# Helical minibinder variants against an IS110-like transposase domain

A phenylalanine projects from a helix of the target, offering its aromatic ring to both helices of a 64-residue minibinder. The target is a transposase IS110-like N-terminal domain-containing protein from Bacillaceae.

Target sequence: MEVLIERCAGLDVHSETIVACALIGSKDDGLIKETETFPTMTKDLFRLLKWLEDRDITHIAMESTGVYWKPVFNILEDFFDITLANAQRIKNVPGRKTDVSDAEWIAKLLRYGLIEKSFVPPADIRELRYL

Starting binder: NKKEKEEEAQKIIYIRYLMVLQVAKANGKFTHKVAWEVFDIVMAQAERVEADEAVFQALLKKYQ

Predicted structure:
């Protein structure tokens, strides 16, 4: 299978935690997998941003289900190419092994170009309500 | 209580970060470099859990 994105991450976002799984490597090199769990406060989102940048990540994917993805997306959108997908599209891709975490599965789907983007409303709609 | 004050400060820092970037975009001054410059300044506040009004106003003025 062809590798589409050589430096990517999958984010599994919940109310109090974010699991980030980075997948790094070309088709001819060994795959490097790094996983880290972050809390969801602003300082932790900034630490997540730095963690991704330190690994030269170019593309990220996460689920757009619920509301918890929004603060994460808002901080990361100016730094990375982000793919949002609903949980059903991620779940419907065949071939997931039982020992693969949600974050790693999302990262693998992104790596091989198997995720279709969901609609994302403009940032000004999401944020002005807090002012 | 202390926990509520920390959460409130983090929320203020989050909103201010986004607001500064939006102001830079609205005034045609946004670049990827600007996003990183603002990040560096605001991340220091987030780490200390200390929202600094003077720093926020200076950032708004810089990118207006």
């Amino acid at each position: 299978m062809e590798v589409l994105i050589e430096r990517c991450a999958g984010l599994d976002v919940h109310s109090e935690t974010i699991v980030a799984c980075a997948l790094i490597g070309s088709k001819d090199d060994g795959l490097i997998k790094e996983t880290e769990t972050f809390p969801t406060m602003t300082k932790d989102l900034f630490r997540l941003l730095k963690w991704l940048e330190d690994r030269d990540i170019t593309h990220i994917a996460m689920e757009s289900t619920g509301v918890y993805w929004k603060p994460v997306f808002n901080i990361l959108e100016d730094f990375f190419d982000i793919t949002l997908a609903n949980a059903q599209r991620i779940k419907n891709v065949p071939g997931r092994k039982t020992d693969v975490s949600d974050a790693e599965w999302i990262a693998k789907l992104l790596r091989y170009g198997l995720i279709e983007k969901s609609f994302v409303p403009p940032a000004d709609i999401r944020e002005l309500r807090y002012l | 209580n202390k926990k509520e004050k920390e959460e409130e400060a983090q929320k203020i820092i989050y909103i201010r970060y986004l607001m500064v970037l939006q102001v830079a975009k609205a005034n045609g001054k946004f670049t990827h470099k600007v996003a990183w410059e603002v990040f560096d300044i605001v991340m220091a506040q987030a780490e200390r859990v200390e929202a600094d009004e003077a720093v926020f106003q200076a950032l708004l003025k810089k990118y207006q």

That ring, target Phe46, belongs to a hydrophobic surface with Leu49, Ile75 and Phe79, bordered by polar target residues including Thr42, Glu53, Asn74 and Asp78. Every structure and outcome here is computed, and binding has not been measured. Each mutant edits the running best, initially the starting binder.

## Y17D

Tyr17, on the binder's first helix, lies against target Phe46 and Ile75. Aspartate in its place brings a large predicted loss, and no reliable complex emerges. A short, charged side chain probably cannot cover this hydrophobic patch as the ring does.

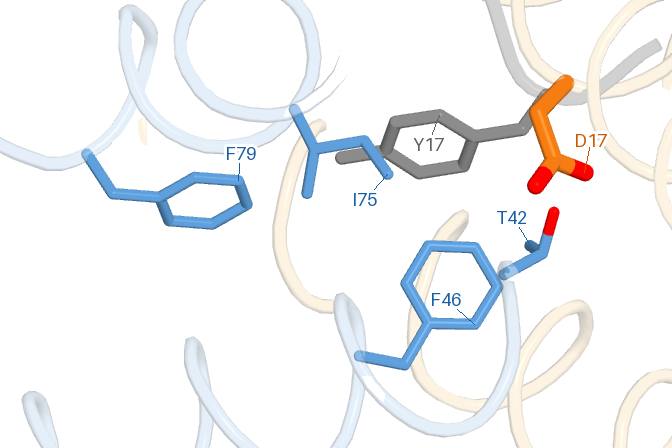
Y17D laid onto the earlier pose, with the old side chain gray, the new one orange, and target Thr42, Phe46, Ile75 and Phe79 blue. The close-ups each come from a single predicted structure, whose polar contacts are dashed; the text follows the consensus of the predictions, so the two can differ.

## F30H/F39W

The binder's loop residue Phe30 rests on target Asp78, while Phe39, on its second helix, meets target Phe46 and Leu49. The mutant underperforms badly in silico, and its placement is uncertain. Tryptophan may be too bulky or histidine too polar, but the effects cannot be separated.

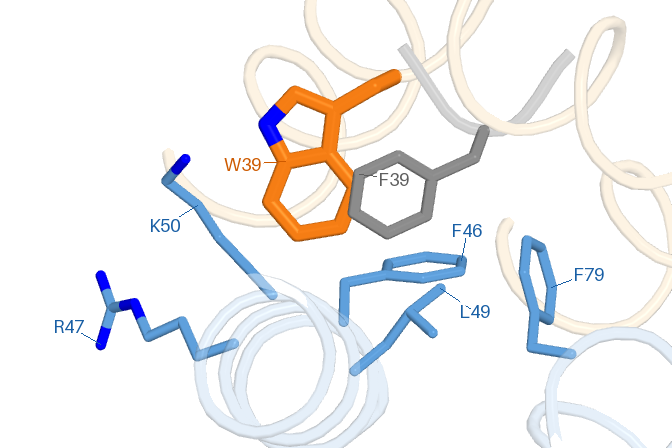
F39W beside target Phe46, Leu49 and Phe79.

## Q10F/F39V

Binder Gln10 lies along target Met41, Thr42 and Lys43, hydrogen bonding to the backbone there, and binder Phe39 covers target Phe46 and Leu49. Predicted affinity is lower with both replaced. Phe10 touches target Thr42, Lys43 and Phe46 without hydrogen bonds, while Val39 keeps its predecessor's partners and adds target Phe79. The missing bonds are a plausible cost, though valine may contribute.

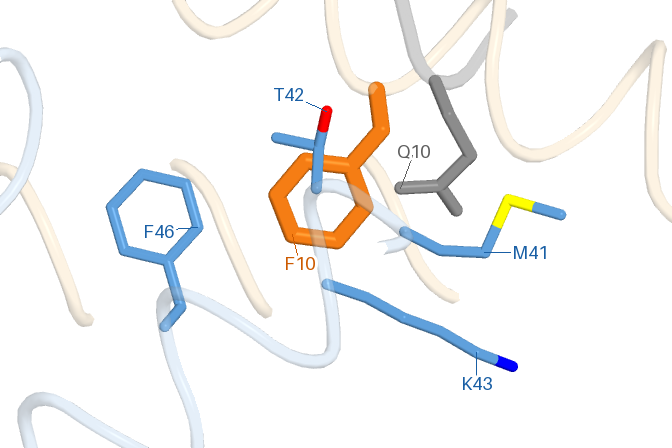
Q10F beside target Met41, Thr42, Lys43 and Phe46.

## L18E/F30D

Acids replace binder Leu18, which touches target Asn74, and binder Phe30, which touches target Asp78. The mutant is predicted to bind far more weakly and has no dependable pose. Repulsion from Asp78 and lost nonpolar packing are both possible causes.

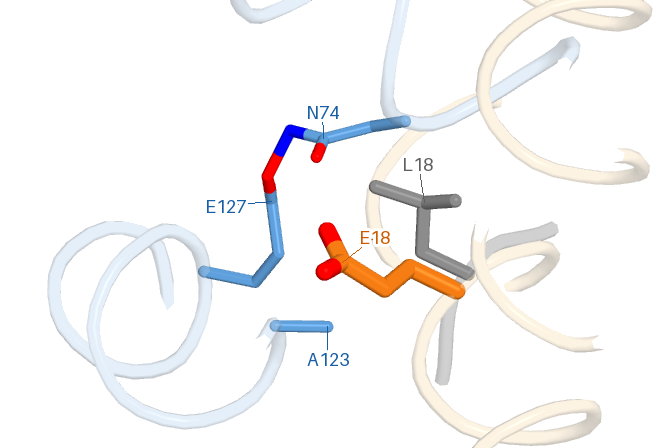
L18E laid onto the earlier pose, near target Asn74 and Glu127.

## F39E/E47A

Binder Phe39 contacts target Phe46 and Leu49, and binder Glu47 forms a salt bridge with target Arg47. Editing both gives a large predicted loss and leaves the binding geometry unresolved. A carboxylate against hydrophobic residues is probably costly, and alanine cannot keep the bridge.

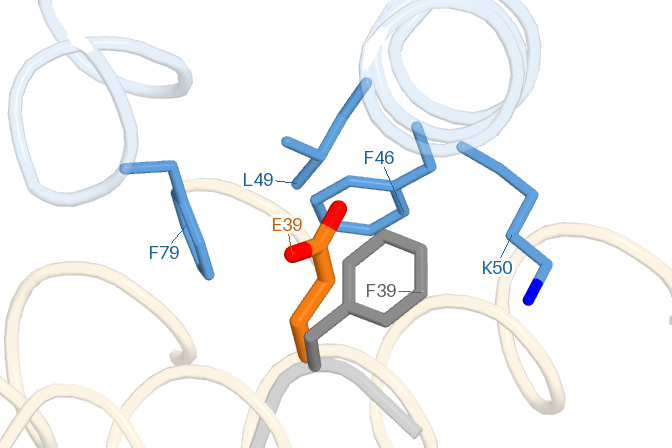
F39E laid onto the earlier pose, near target Phe46, Leu49 and Lys50.

## F39K

Binder Phe39, the partner of target Phe46 and Leu49, now changes alone. The mutant outperforms the start by a wide margin in silico and becomes the running best. Lys39 retains only the Phe46 contact. The binder's first helix gains packing, with Ile13, Tyr14 and Lys25 meeting target Thr42, Asn74 and Asp78 respectively, while binder Val42 and Ala46 lose theirs. Lysine may lay its hydrocarbon stem on the ring while keeping its charge solvated, but the contacts do not explain so large a gain.

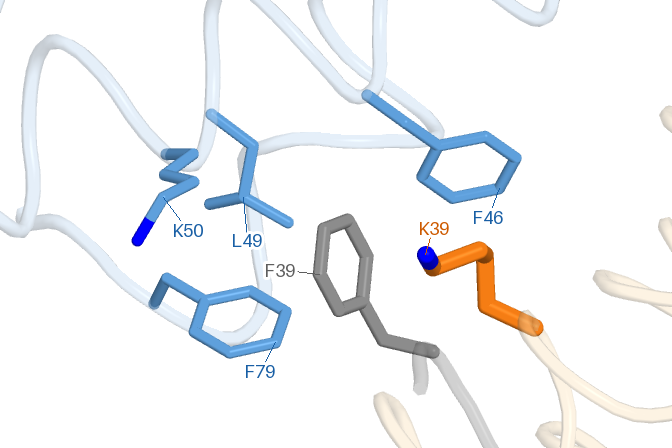
F39K beside target Phe46, Leu49, Lys50 and Phe79.

## Y14I/K25I

Binder Tyr14 sits among target Thr42, Pro71 and Ile75 and hydrogen bonds to target Asn74. Binder Lys25 pairs with target Asp78. With isoleucine at both positions, predicted affinity is much lower and the binder cannot be placed reliably. Isoleucine's side chain can make neither polar interaction, so either edit could be responsible.

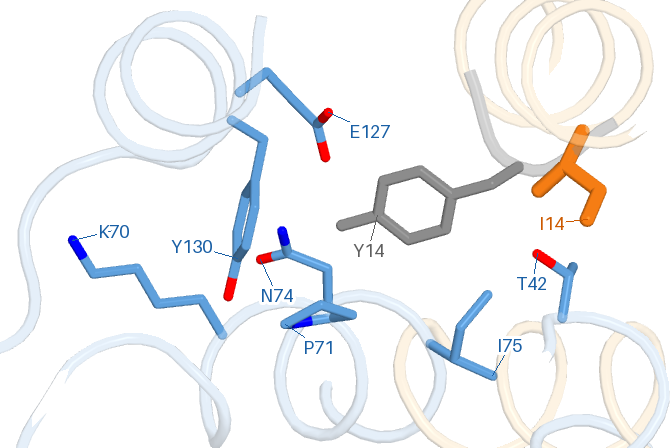
Y14I laid onto the earlier pose, near target Thr42, Pro71, Asn74 and Ile75.

## I15V

Binder Ile15 leans on target Leu131. Trimming it by one carbon causes a large predicted loss, with no trustworthy pose. Isoleucine's reach may matter, although this modest contact hardly accounts for the size of the effect.

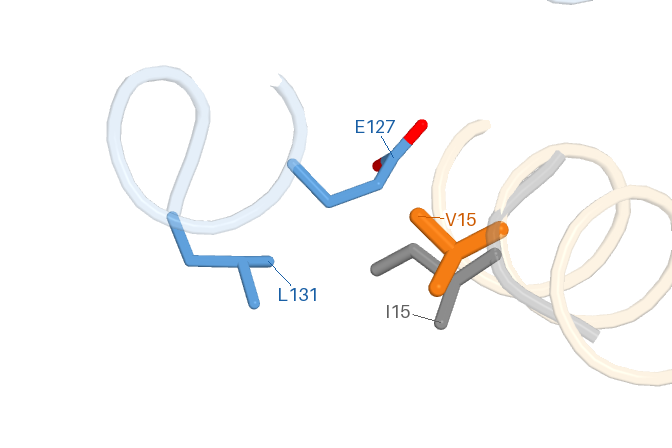
I15V laid onto the earlier pose, near target Glu127 and Leu131.

## Y17R/K25Y

Binder Tyr17 covers target Phe46 and Ile75, and binder Lys25 offsets the charge of target Asp78. This mutant underperforms severely in silico, leaving its contacts uncertain. Charge again seems unsuited to position 17, though giving up the salt bridge could also matter.

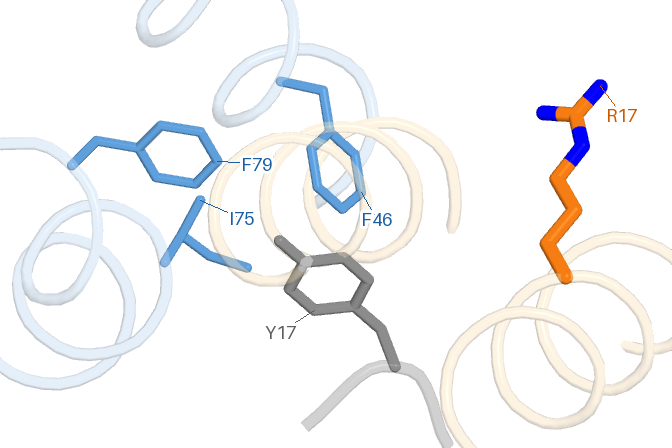
Y17R laid onto the earlier pose, near target Phe46, Ile75 and Phe79.

## I12K/H32K

Binder Ile12 has no lasting contact with the target, whereas binder His32 touches target Phe79 and hydrogen bonds to the backbone of target Asp78. Predicted affinity is essentially unchanged, and the mutant is set aside. Lys12 stays off the interface, and Lys32 keeps the Phe79 contact without the hydrogen bond, suggesting that the bond is dispensable.

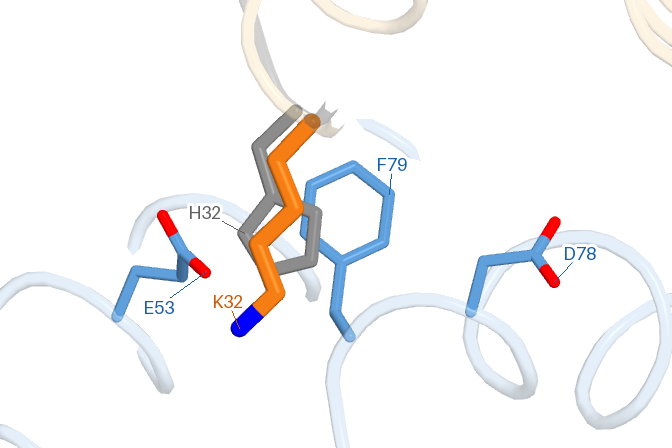
H32K beside target Glu53, Asp78 and Phe79.

## Y14R

Arginine replaces binder Tyr14, which fits among target Thr42, Pro71, Asn74 and Ile75. The mutant is predicted to bind more weakly. The binder shifts, and Arg14 gives up Asn74 while gaining a hydrogen bond to Thr42 and a salt bridge to target Glu127. These links apparently do not make up for the fit of the rigid phenol ring.

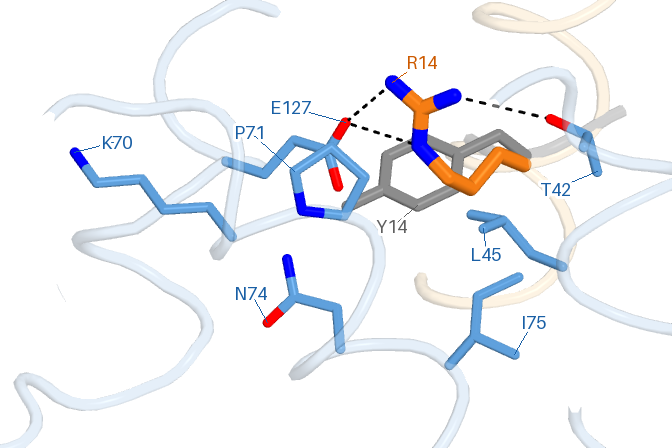
Y14R beside target Thr42, Pro71, Asn74 and Glu127.

## E6D/Y14H

Binder Glu6 pairs with target Lys43, and binder Tyr14 bonds to target Asn74. Shortening both yields a predicted loss. Asp6 loses the salt bridge and only grazes target Met41. His14 bonds to target Thr42 and Tyr130 instead of Asn74, and binder Tyr17 parts from target Ile75. The smaller ring may fill the site less well, but its effect is not isolated.

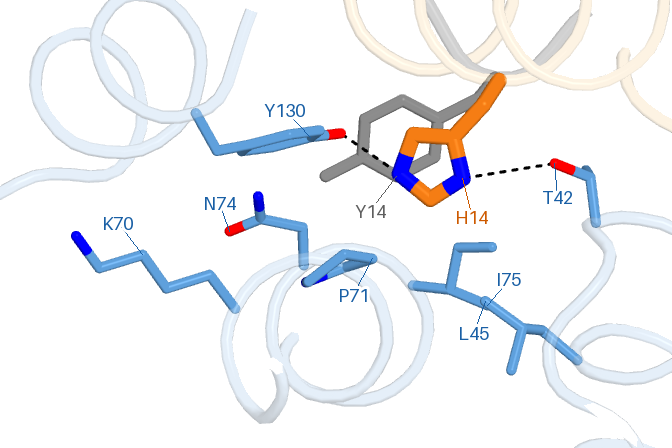
Y14H beside target Thr42, Pro71, Asn74 and Tyr130.

## E7K/L18K

Binder Glu7 touches target Met41, and binder Leu18 lies against target Asn74 and Glu127. The double lysine mutant underperforms in silico. Lys7 keeps the Met41 contact, while Lys18 bonds to the Asn74 backbone and pairs with target Glu77. Binder Lys39 also gains a bridge to target Glu53. Packing lost by binder Ile13, Lys25 and Trp36 may outweigh these ion pairs, which must compete with water.

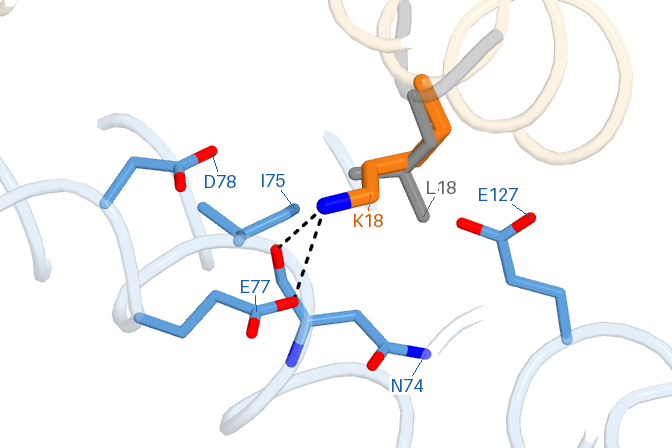
L18K beside target Asn74, Glu77 and Glu127.

## E6L/Y14T

These edits replace binder Glu6, the partner of target Lys43, and binder Tyr14, which spans target Thr42, Pro71, Asn74 and Ile75. Predicted affinity is lower. Leu6 trades the salt bridge for contact with target Met41, and Thr14 bonds to Thr42 and touches Ile75 but misses Pro71 and Asn74. Tyrosine's reach again seems useful, although the lost bridge may share the blame.

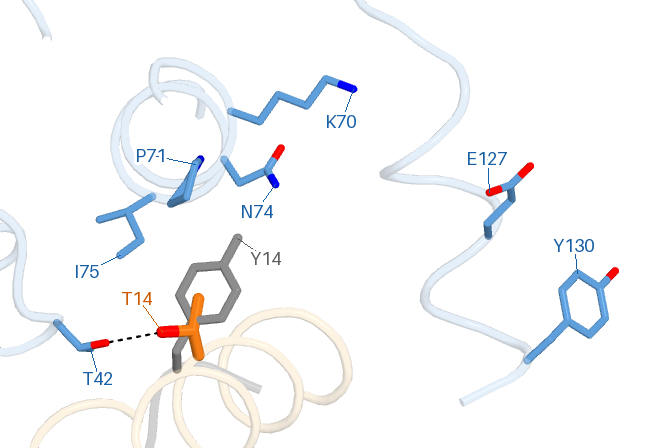
Y14T beside target Thr42, Pro71, Asn74 and Ile75.

## H32K/V49N

Binder His32 engages target Asp78 and Phe79, while Val49, in a binder loop, has no regular target partner. The mutant is predicted to bind more tightly, and both edits join F39K in the running best. Lys32 only brushes Asp78, and Asn49 skims target Lys43. The pose shifts, bringing binder Lys39 onto target Leu49 and Phe79, and binder Val42 back onto target Phe46, although the bridge from binder Glu6 is lost. Better hydrophobic coverage may explain the gain. H32K makes no difference when paired with I12K, which hints at a role for Asn49 without isolating it.

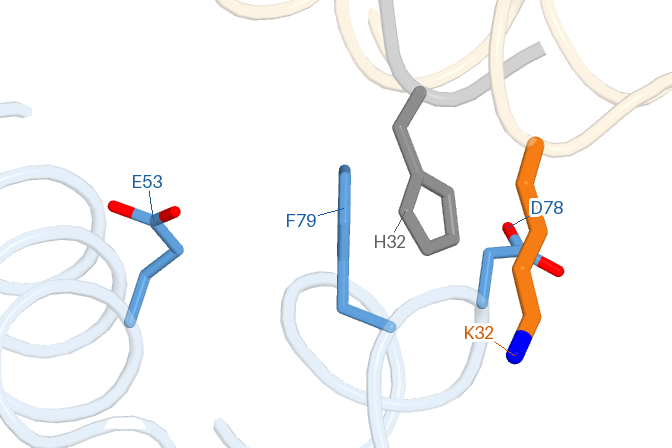
H32K near target Glu53, Asp78 and Phe79.

## Q22Y

Binder Gln22 hydrogen bonds to target Tyr130. The tyrosine mutant performs about level with the running best in silico and is not kept. Tyr22 makes only glancing contact with target Leu128, so the original bond probably contributes little.

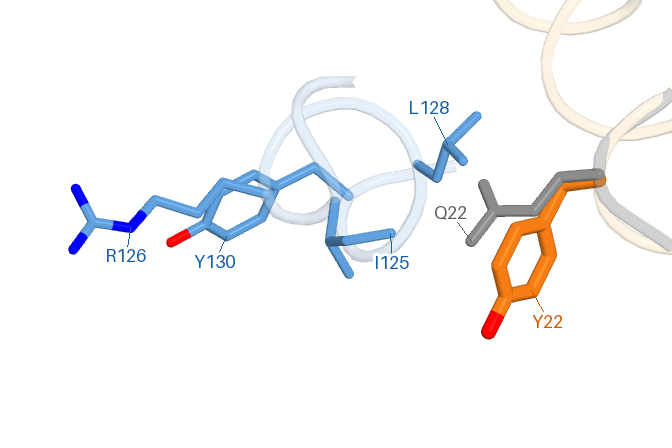
Q22Y beside target Ile125, Leu128 and Tyr130.

## W36F/V42F

Binder Trp36 spreads over target Leu49, Glu53 and Phe79, and binder Val42 touches target Phe46. Phenylalanine at both positions gives a predicted gain, and the pair is carried forward. Phe36 keeps only Phe79, Phe42 stays on Phe46, and binder Met43 parts from target Arg47. A ring at position 42 may cover Phe46 more fully than valine does, but neither edit can be credited alone.

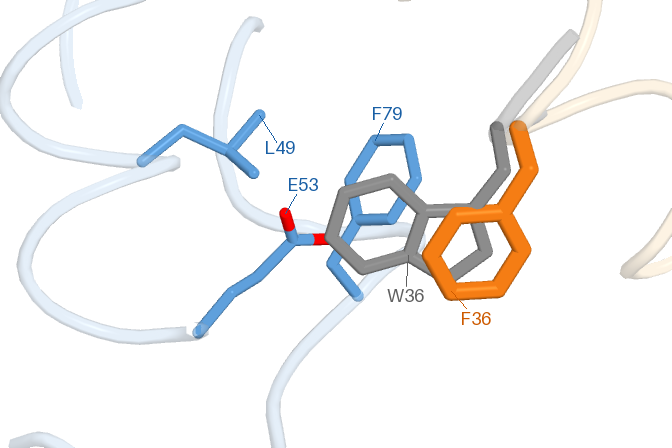
W36F beside target Leu49, Glu53 and Phe79.

## L18T/F36H

Binder Leu18 rests on target Asn74, and binder Phe36 on target Phe79. Polar replacements leave predicted affinity about the same, so the running best stands. Thr18 scarcely reaches Asn74, and His36 stays on Phe79. Binder Tyr14 gains contact with target Tyr130, and binder Lys32 bonds to the backbone of target Asp78, perhaps compensating for lighter packing.

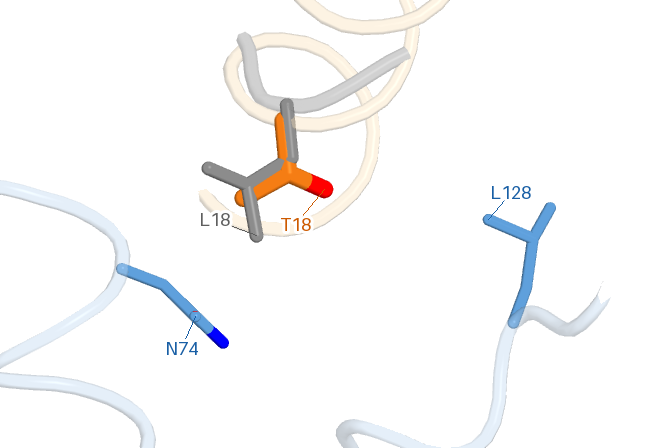
L18T beside target Asn74 and Leu128.

## H32K/W36F/K39 and the rest of the interface

The best design overall carries H32K/W36F/F39K/V42F/V49N. It far outperforms the start in silico, and its interface is modelled with confidence.

Final binder: NKKEKEEEAQKIIYIRYLMVLQVAKANGKFTKKVAFEVKDIFMAQAERNEADEAVFQALLKKYQ

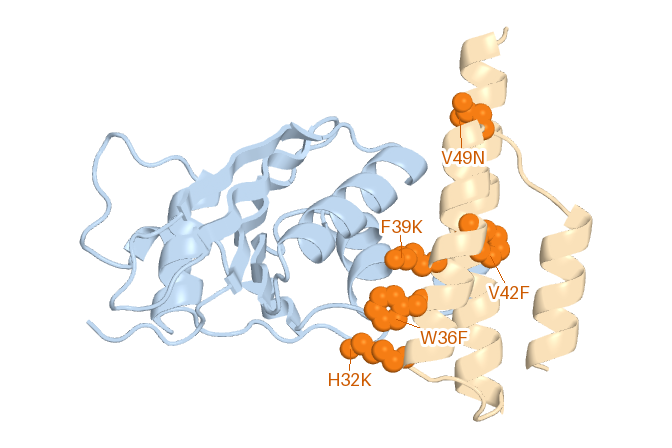
The final complex, with the target pale blue, the binder pale orange and side chains that differ from the start as orange spheres.

On the binder's first helix, the predictions favor Gln10 bonding to the target backbone around Thr42 and Lys43, Tyr14 reaching target Asn74, Ile15 against target Leu131, and Tyr17 over target Phe46 and Ile75. Single edits support the last three. Binder Lys25 and Phe30 beside target Asp78 also seem worth keeping, although, as for Gln10, the evidence comes only from paired edits.

On the second helix, they favor lysine at position 39, which in the final complex lies across target Phe46, Leu49 and Phe79 and pairs with target Glu53. Around it they favor a compact ring at position 36 against target Phe79 and phenylalanine at 42 against target Phe46. Binder positions 12, 22 and 32 appear tolerant. The predictions argue against charge at 17, shortening Ile15, and trading Tyr14 for extra polar bonds. With less certainty, they also disfavor charge at 18 and acids at 30 or 39.